# Design review: a nanobody against a YlbF family regulator

The site on this YlbF family regulator mixes amides and charged groups with aromatic and aliphatic side chains, across helices and a connecting loop. A binder has to cover nonpolar surface while compensating the polar groups that it takes out of water.

Target sequence: MRQVINESKQLNEHIRASEEYRTYLRTKQALLENEELSRHLQEFRAKNYELQNRQGVNPYDEMIELTREYDELLHNSVVSDFLQAEQQICKLLQRVFDSIAEGLEFDYINE

Starting nanobody: QVQLQESGGGLVQAGGSLKLSCTASGLLSFIKLMGWFRQIARKKREFVASINLKSGTINYLDSVKGRFIISRDDAKNTLYLQMNSLKPEDTAVYYCAAALSIYGPLDPNWYDYWGQGTQVTVSS

This is the structural model for those sequences.
């Protein structure tokens, strides 16, 4: 087994122990326990995804209307806590990947 | 660390044009959105334009639609904002931003990385 793989497993353990990951799990669990909020957030995500993948259209007015329609949901404390926690764990992972890739010269890493 | 650096701001007369550039460095493969925001002192950052880097979906603020054109040069990792028919109300500090998610292309709180800003001043 290579030393590099052993170090990556230790890194995974540290990520799983991080406040960002633990907060994500707690807020996700709280959201999942509320079936109505979970369903409502899924609906928002589906509509947001559709608008973000439209071809050749400027969906600015539709994005404004979507935000207005879901304003109450997005300000709900359970939903807001989850979305913020999700953003923070994603930001942590990006910083981790930046550190791993630093100084490596691979053209195929860039999609 | 993803880093963004703007350039191309300046002073221009009403009706004139400027082209802003934003050069990105670091690991860019996880960036989903890039965009331009602008700010007048003591006001919130205002959405100007965004592009979804995978789908190519573009959003423009209504008041700039038809005047501003967002584009990119992937070989140089550079985002552009061509600003035409400039008006005094376009005067602001312009920021380049990048996001790891697609949730809020219009909302600055969803953008994870920001440049330092470049001043655009449009005189009468």
């Amino acid at each position: 087994m290579r030393q590099v793989i052993n170090e990556s497993k230790q890194l995974n353990e540290h990520i799983r122990a991080s406040e960002e990951y633990r907060t994500y799990l707690r807020t996700k669990q709280a959201l999942l326990e509320n079936e109505e909020l979970s369903r409502h957030l899924q609906e928002f995500r589906a509509k947001n995804y559709e608008l973000q993948n439209r071809q050749g259209v400027n969906p600015y007015d539709e994005m404004i209307e979507l935000t207005r329609e879901y304003d109450e949901l997005l300000h709900n404390s359970v939903v807001s806590d989850f979305l913020q926690a999700e953003q923070q764990i994603c930001k942590l992972l990006q910083r981790v990947f930046d550190s791993i890739a630093e100084g490596l010269e691979f053209d195929y890493i860039n999609e | 660390q993803v880093q963004l650096q703007e350039s191309g701001g300046g002073l221009v007369q009403a009706g004139g044009s400027l082209k802003l550039s934003c050069t990105a460095s670091g690991l860019l493969s996880f960036i989903k959105l890039m965009g331009w925001f602008r700010q007048i002192a003591r006001k919130k950052r205002e959405f100007v334009a965004s592009i979804n880097l995978k789908s190519g979906t573009i959003n423009y603020l209504d008041s700039v639609k038809g005047r501003f054109i967002i584009s990119r040069d992937d070989a140089k990792n550079t985002l552009y904002l061509q600003m035409n028919s400039l008006k005094p109300e376009d005067t602001a500090v312009y920021y380049c931003a990048a996001a790891l998610s697609i949730y809020g292309p219009l909302d600055p709180n969803w953008y994870d990385y920001w440049g330092q800003g470049t001043q655009v001043t449009v005189s009468s």

All structures and binding outcomes here are computed predictions, not measurements. Nanobody residues are numbered sequentially, not by an antibody scheme. Mutations are always in the nanobody, and each candidate is built from and compared with the reference, the best design so far.

## CDR1 and the flanks of CDR3

The first candidate changes leucine 33 to serine and tyrosine 113 to arginine. Leu33 grazes target Gln52, and Tyr113 rests against target Gln94. Predicted recognition is poorer than in the reference. No reliable binding arrangement emerges, and the two effects cannot be separated.

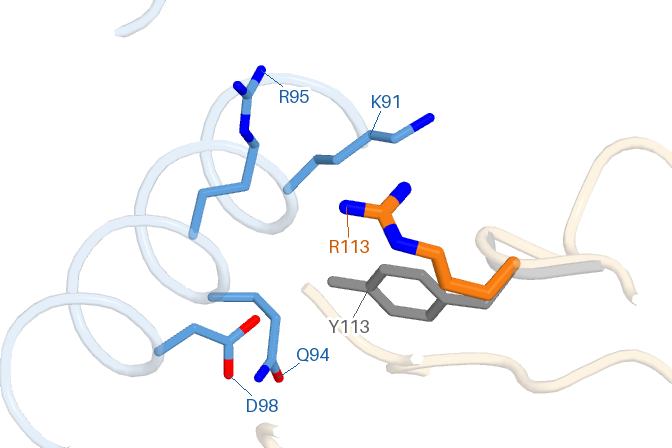
Tyrosine 113 to arginine, overlaid on the earlier pose, with the old side chain gray, the new one orange, and target Lys91, Gln94, Arg95 and Asp98 blue. The close-ups each come from a single predicted structure, whose polar contacts are dashed; the text goes by what most predictions agree on, which may be fewer bonds.

Serine 101 to asparagine alters a CDR3 residue with no consistent target contact. Modelled binding stays about where it is, and the reference stands. Asn101 brushes target Gln87 while binder Tyr113 leaves target Gln94, apparently for no net benefit in this setting.

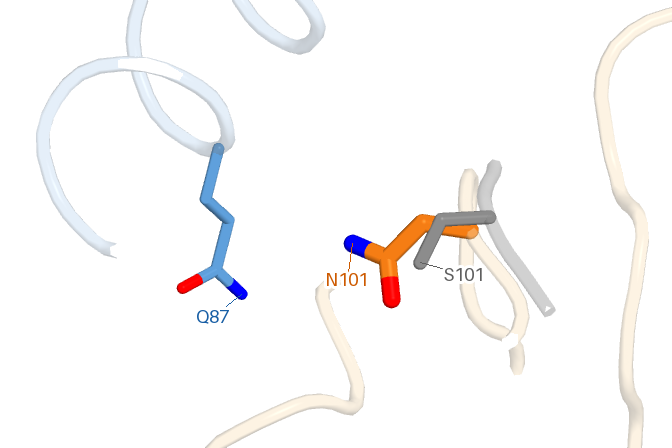
Serine 101 to asparagine, beside target Gln87.

Phenylalanine 30 to asparagine replaces a CDR1 ring lying against target Gln94 and Phe97. The mutation seems to help predicted binding, and this candidate becomes the reference. Asn30 hydrogen-bonds to Gln94, suggesting that this target amide prefers a polar partner. Elsewhere, binder Tyr103 and Asp112 gain contact with target Phe44 and Lys91 respectively, while binder Tyr113 loses Gln94.

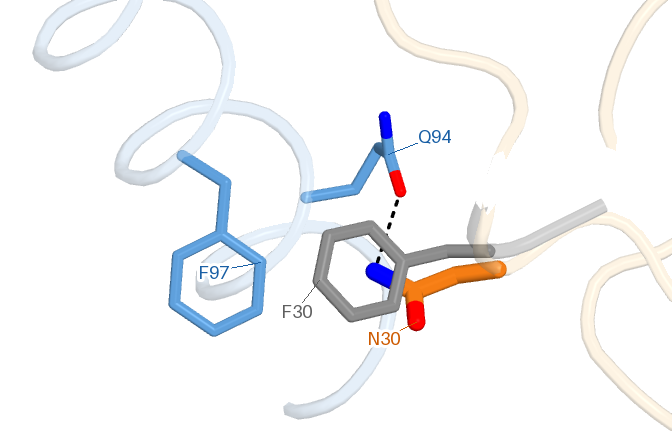
Phenylalanine 30 to asparagine, with target Gln94 and Phe97.

Leucine 27 to threonine comes with tryptophan 110 to phenylalanine. Leu27 touches target Phe97 and hydrogen-bonds through its backbone to target Gln94; Trp110 covers target Leu83 and Gln87. The candidate shows greatly reduced predicted binding and has no dependable placement. Both side chains shrink, so lost nonpolar coverage at either position could be responsible.

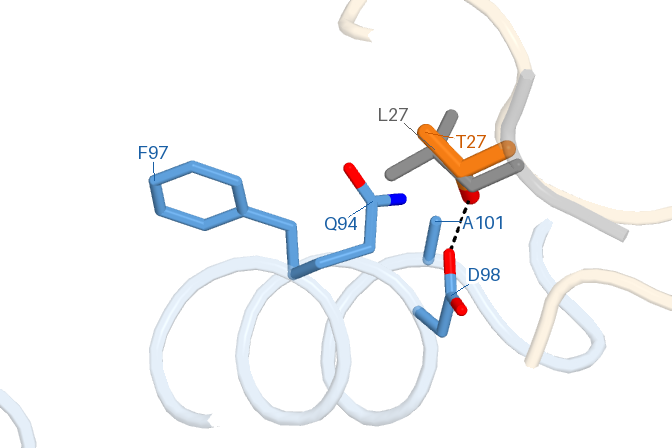
Leucine 27 to threonine, near target Gln94, Phe97 and Asp98.

Leucine 100 to threonine changes a CDR3 residue seated against target Cys90, Lys91 and Gln94. Expected affinity declines sharply, and the complex cannot be modelled with confidence. The shorter, more polar threonine probably fails to fill the space that leucine occupies.

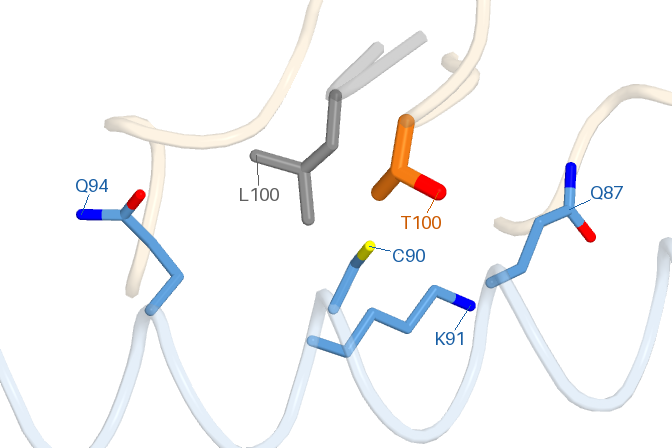
Leucine 100 to threonine, facing target Gln87, Cys90, Lys91 and Gln94.

## Around target Asn48 and Gln52

Leucine 33 to isoleucine is paired with isoleucine 102 to valine. Leu33 only skims target Gln52, whereas Ile102 contacts target Tyr49 and Gln52 and hydrogen-bonds through its backbone to target Asn48. Computed recognition is poorer than in the reference. With no trustworthy arrangement to inspect, the contacts do not explain the cost of this conservative pair.

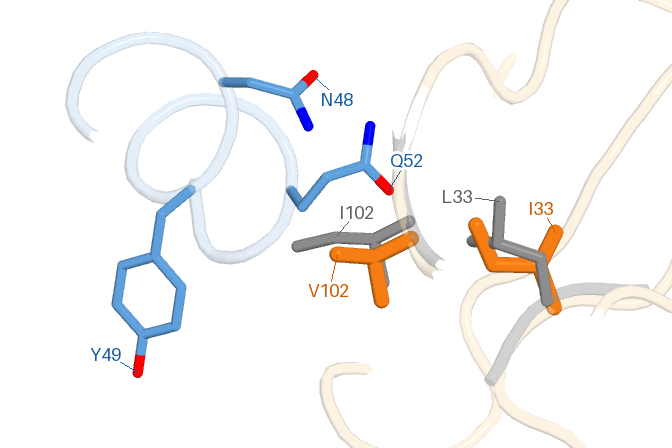
Isoleucine 102 to valine and leucine 33 to isoleucine, with target Asn48, Tyr49 and Gln52.

Proline 105 to aspartate and leucine 106 to phenylalanine alter neighbours in CDR3. Pro105 meets target Gln52 and Met63, and Leu106 lies among target Tyr60, Met63 and Ile64. Predicted binding goes down steeply, leaving the placement uncertain. A charge beside nonpolar surface, lost proline rigidity or an oversized ring could each contribute.

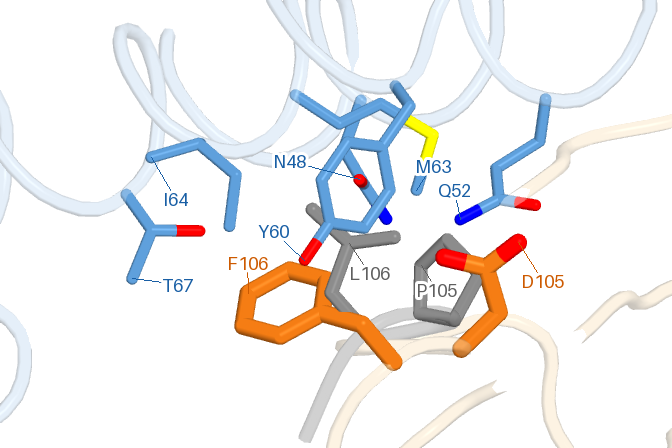
Proline 105 to aspartate and leucine 106 to phenylalanine, near target Gln52, Tyr60, Met63 and Ile64.

Isoleucine 102 to valine returns, now with glycine 104 to isoleucine. Ile102 still meets target Asn48, Tyr49 and Gln52, while Gly104 has no stable partner. The pair appears to help modelled binding, and both mutations enter the reference. Val102 gives up only Tyr49, and Ile104 reaches target Phe44. Binder Tyr103 no longer lies against target Phe44 or Arg45, and the backbone of binder Asp112 gains a hydrogen bond to target Lys91. Added nonpolar contact at 104 is a plausible cause, though neither mutation is tested alone.

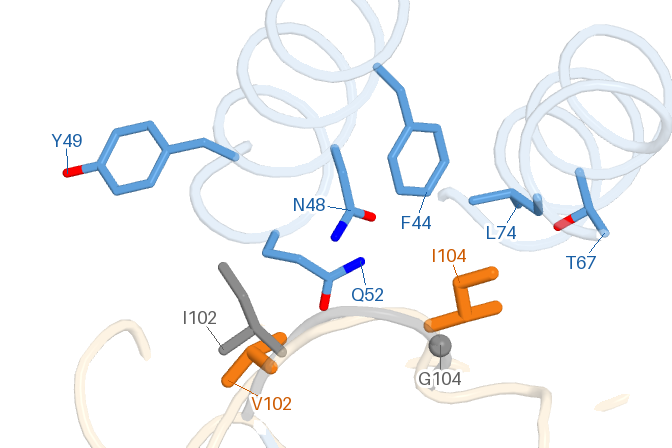
Isoleucine 102 to valine and glycine 104 to isoleucine, with target Phe44, Asn48, Tyr49, Gln52 and Leu74.

Serine 55 to tyrosine accompanies valine 102 to glutamine. Ser55, in CDR2, hydrogen-bonds to the backbone of target Gln52 and touches target Asn53; Val102 meets target Asn48 and Gln52. Predicted affinity falls a long way, and no convincing complex results. Tyrosine may be too large to replace serine's close hydrogen bond, or glutamine may fit poorly at 102.

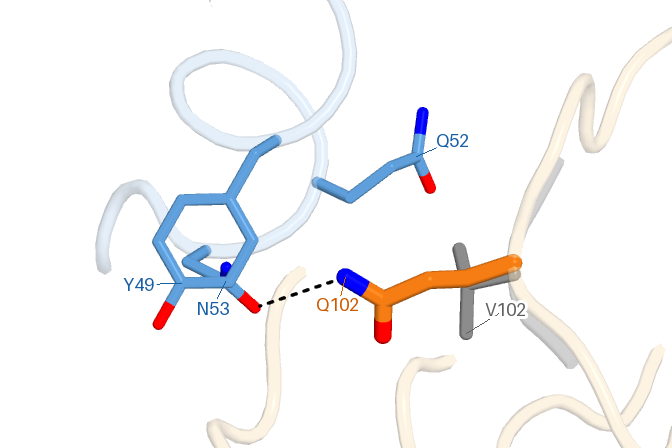
Valine 102 to glutamine, beside target Tyr49, Gln52 and Asn53.

## The helix bearing target Gln94

Leucine 100 to phenylalanine enlarges a side chain that now rests on target Gln94. Predicted recognition is far poorer, with no reliable placement. Since threonine also fares badly here, the position seems to need leucine's size and shape as well as its nonpolar character.

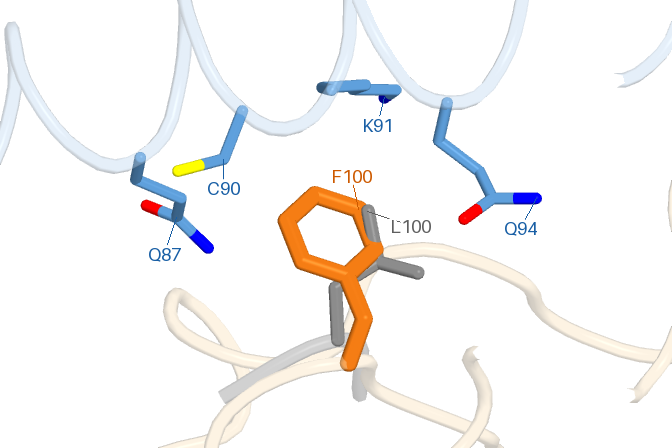
Leucine 100 to phenylalanine, facing target Gln87, Cys90, Lys91 and Gln94.

Leucine 27 to proline affects a residue that contacts target Phe97 and Asp98 and bonds through its backbone to target Gln94. Computed binding drops heavily, and the new contacts cannot be assigned. Proline lacks leucine's reach and restricts the backbone, so it may disturb both kinds of interaction.

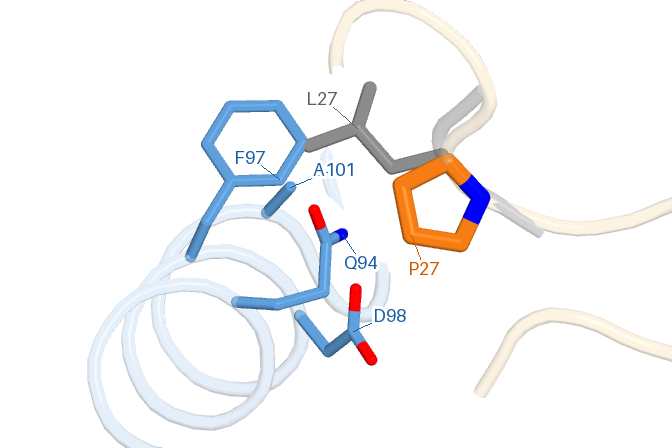
Leucine 27 to proline, near target Gln94, Phe97 and Asp98.

## CDR2 and the middle of CDR3

Threonine 57 to isoleucine is combined with isoleucine 104 to valine. Thr57 hydrogen-bonds to the target backbone at Gln52 and Arg54 and touches target Pro59; Ile104 contacts target Phe44. The pair seems to hurt predicted binding severely, and the arrangement is unresolved. Losing the hydroxyl at 57 or shortening the reach toward Phe44 could account for this.

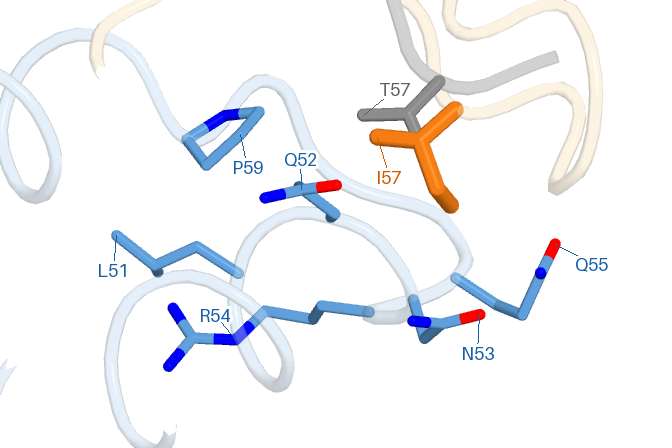
Threonine 57 to isoleucine, with target Gln52, Arg54 and Pro59.

Tyrosine 103 to phenylalanine removes the hydroxyl from a residue that hydrogen-bonds to target Glu86 and, through its backbone, to target Asn48. The candidate shows essentially unchanged predicted binding, so tyrosine stays. Phe103 keeps the Asn48 bond and settles against target Phe44 and Leu83, while binder Val102 and Asp112 lose their backbone bonds to the target. Nonpolar gains may offset the polar losses.

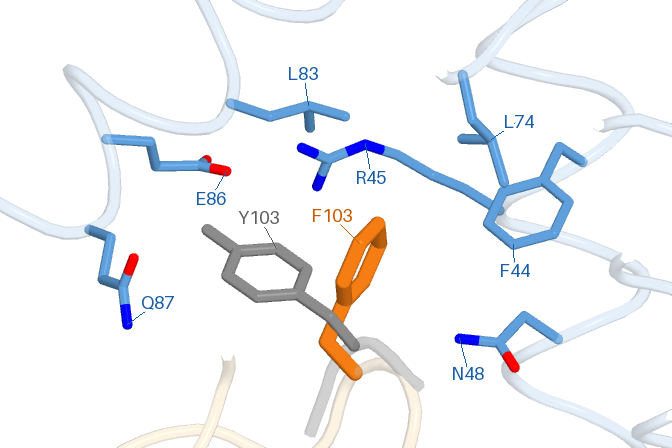
Tyrosine 103 to phenylalanine, among target Phe44, Asn48, Leu83 and Glu86.

Serine 101 to asparagine is tried on the current reference, where serine just grazes target Cys90. Predicted affinity improves greatly, making this the new reference. Asn101 itself still only grazes Cys90, and the gains appear in CDR2. Binder Ile58 adds a backbone-to-backbone hydrogen bond with target Gly56 and contact with target Val57, and binder Asn59 bonds to target Gln52. Binder Thr57 and Asn59 release target Pro59, and binder Phe47 releases target Tyr60. The effect is probably indirect and, given its earlier neutrality, may depend on the mutations adopted since.

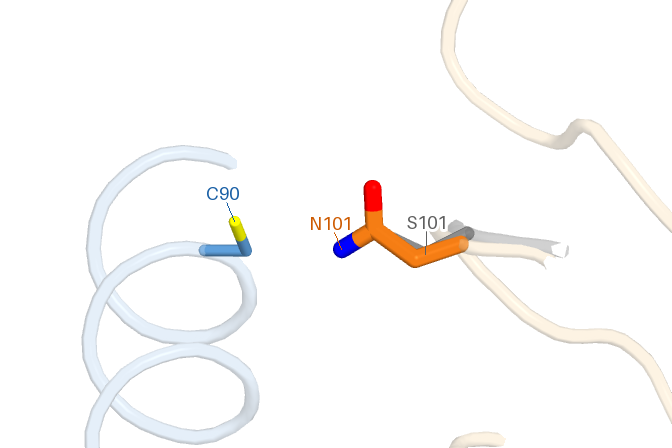
Serine 101 to asparagine, beside target Cys90.

Isoleucine 58 to tyrosine comes with valine 102 to tyrosine. Ile58 pairs its backbone with target Gly56 and Asn58 and leans on target Val57; Val102 meets target Asn48 and Gln52. Modelled recognition is far poorer. Tyr102 preserves valine's contacts, but Tyr58 lies against Val57 and Asn58 without the backbone pairing. Binder Asn59 loses target Gln52, Asn58 and Met63, and the earlier contacts with target Pro59 and Tyr60 return. This suggests that CDR2 slips back, although either ring could be the cause.

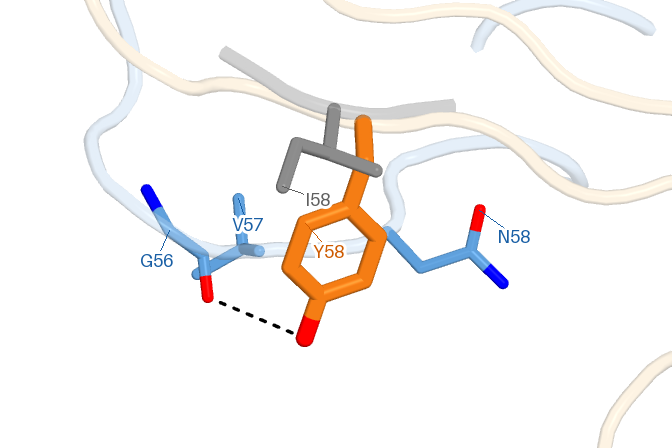
Isoleucine 58 to tyrosine, along target Gly56, Val57 and Asn58.

## Around target Gln87 and Lys91

Asparagine 109 to serine is paired with tyrosine 113 to arginine. The Asn109 backbone hydrogen-bonds to target Gln87, and Tyr113 lightly contacts target Lys91 and Gln94. Predicted binding goes down sharply, with no credible placement. Both candidates carrying Arg113 lose ground, perhaps through repulsion from target Lys91 and Arg95, but neither isolates it.

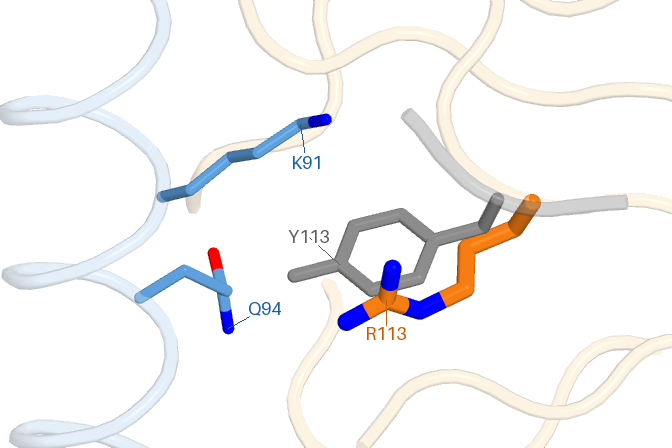
Tyrosine 113 to arginine, near target Lys91 and Gln94.

## The whole interface

The best design carries phenylalanine 30 to asparagine, serine 101 to asparagine, isoleucine 102 to valine and glycine 104 to isoleucine. It is predicted to bind far better than the starting nanobody, with moderate confidence in the modelled interface.

Final sequence: QVQLQESGGGLVQAGGSLKLSCTASGLLSNIKLMGWFRQIARKKREFVASINLKSGTINYLDSVKGRFIISRDDAKNTLYLQMNSLKPEDTAVYYCAAALNVYIPLDPNWYDYWGQGTQVTVSS

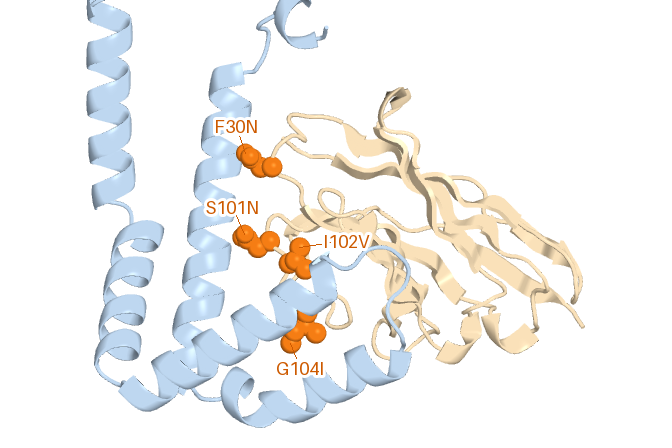
The final complex, with the target pale blue, the nanobody pale orange and the mutated side chains as orange spheres.

Along the target's helices, the predictions favor closely fitted nonpolar side chains on the binder: Leu27 at target Phe97, Leu100 at target Cys90, Lys91 and Gln94, and Ile104 at target Phe44 and Leu74. Support for Ile104 comes only from paired mutations, as it does for keeping binder Val102, Pro105, Leu106 and Trp110. Binder position 103 accepts tyrosine or phenylalanine.

For the polar surface, they favor an amide at binder position 30 facing target Gln94, and small hydroxyl residues at 55 and 57 against the target backbone. They also favor backbone pairing between binder Ile58 and the target loop, which is more extensive with Asn101 in the final CDR3.

The predictions argue against replacing binder Leu27 or Leu100. Less certainly, they discourage bulky rings in CDR2, long or aromatic side chains at 102, an acid near target Met63 and added positive charge near target Lys91.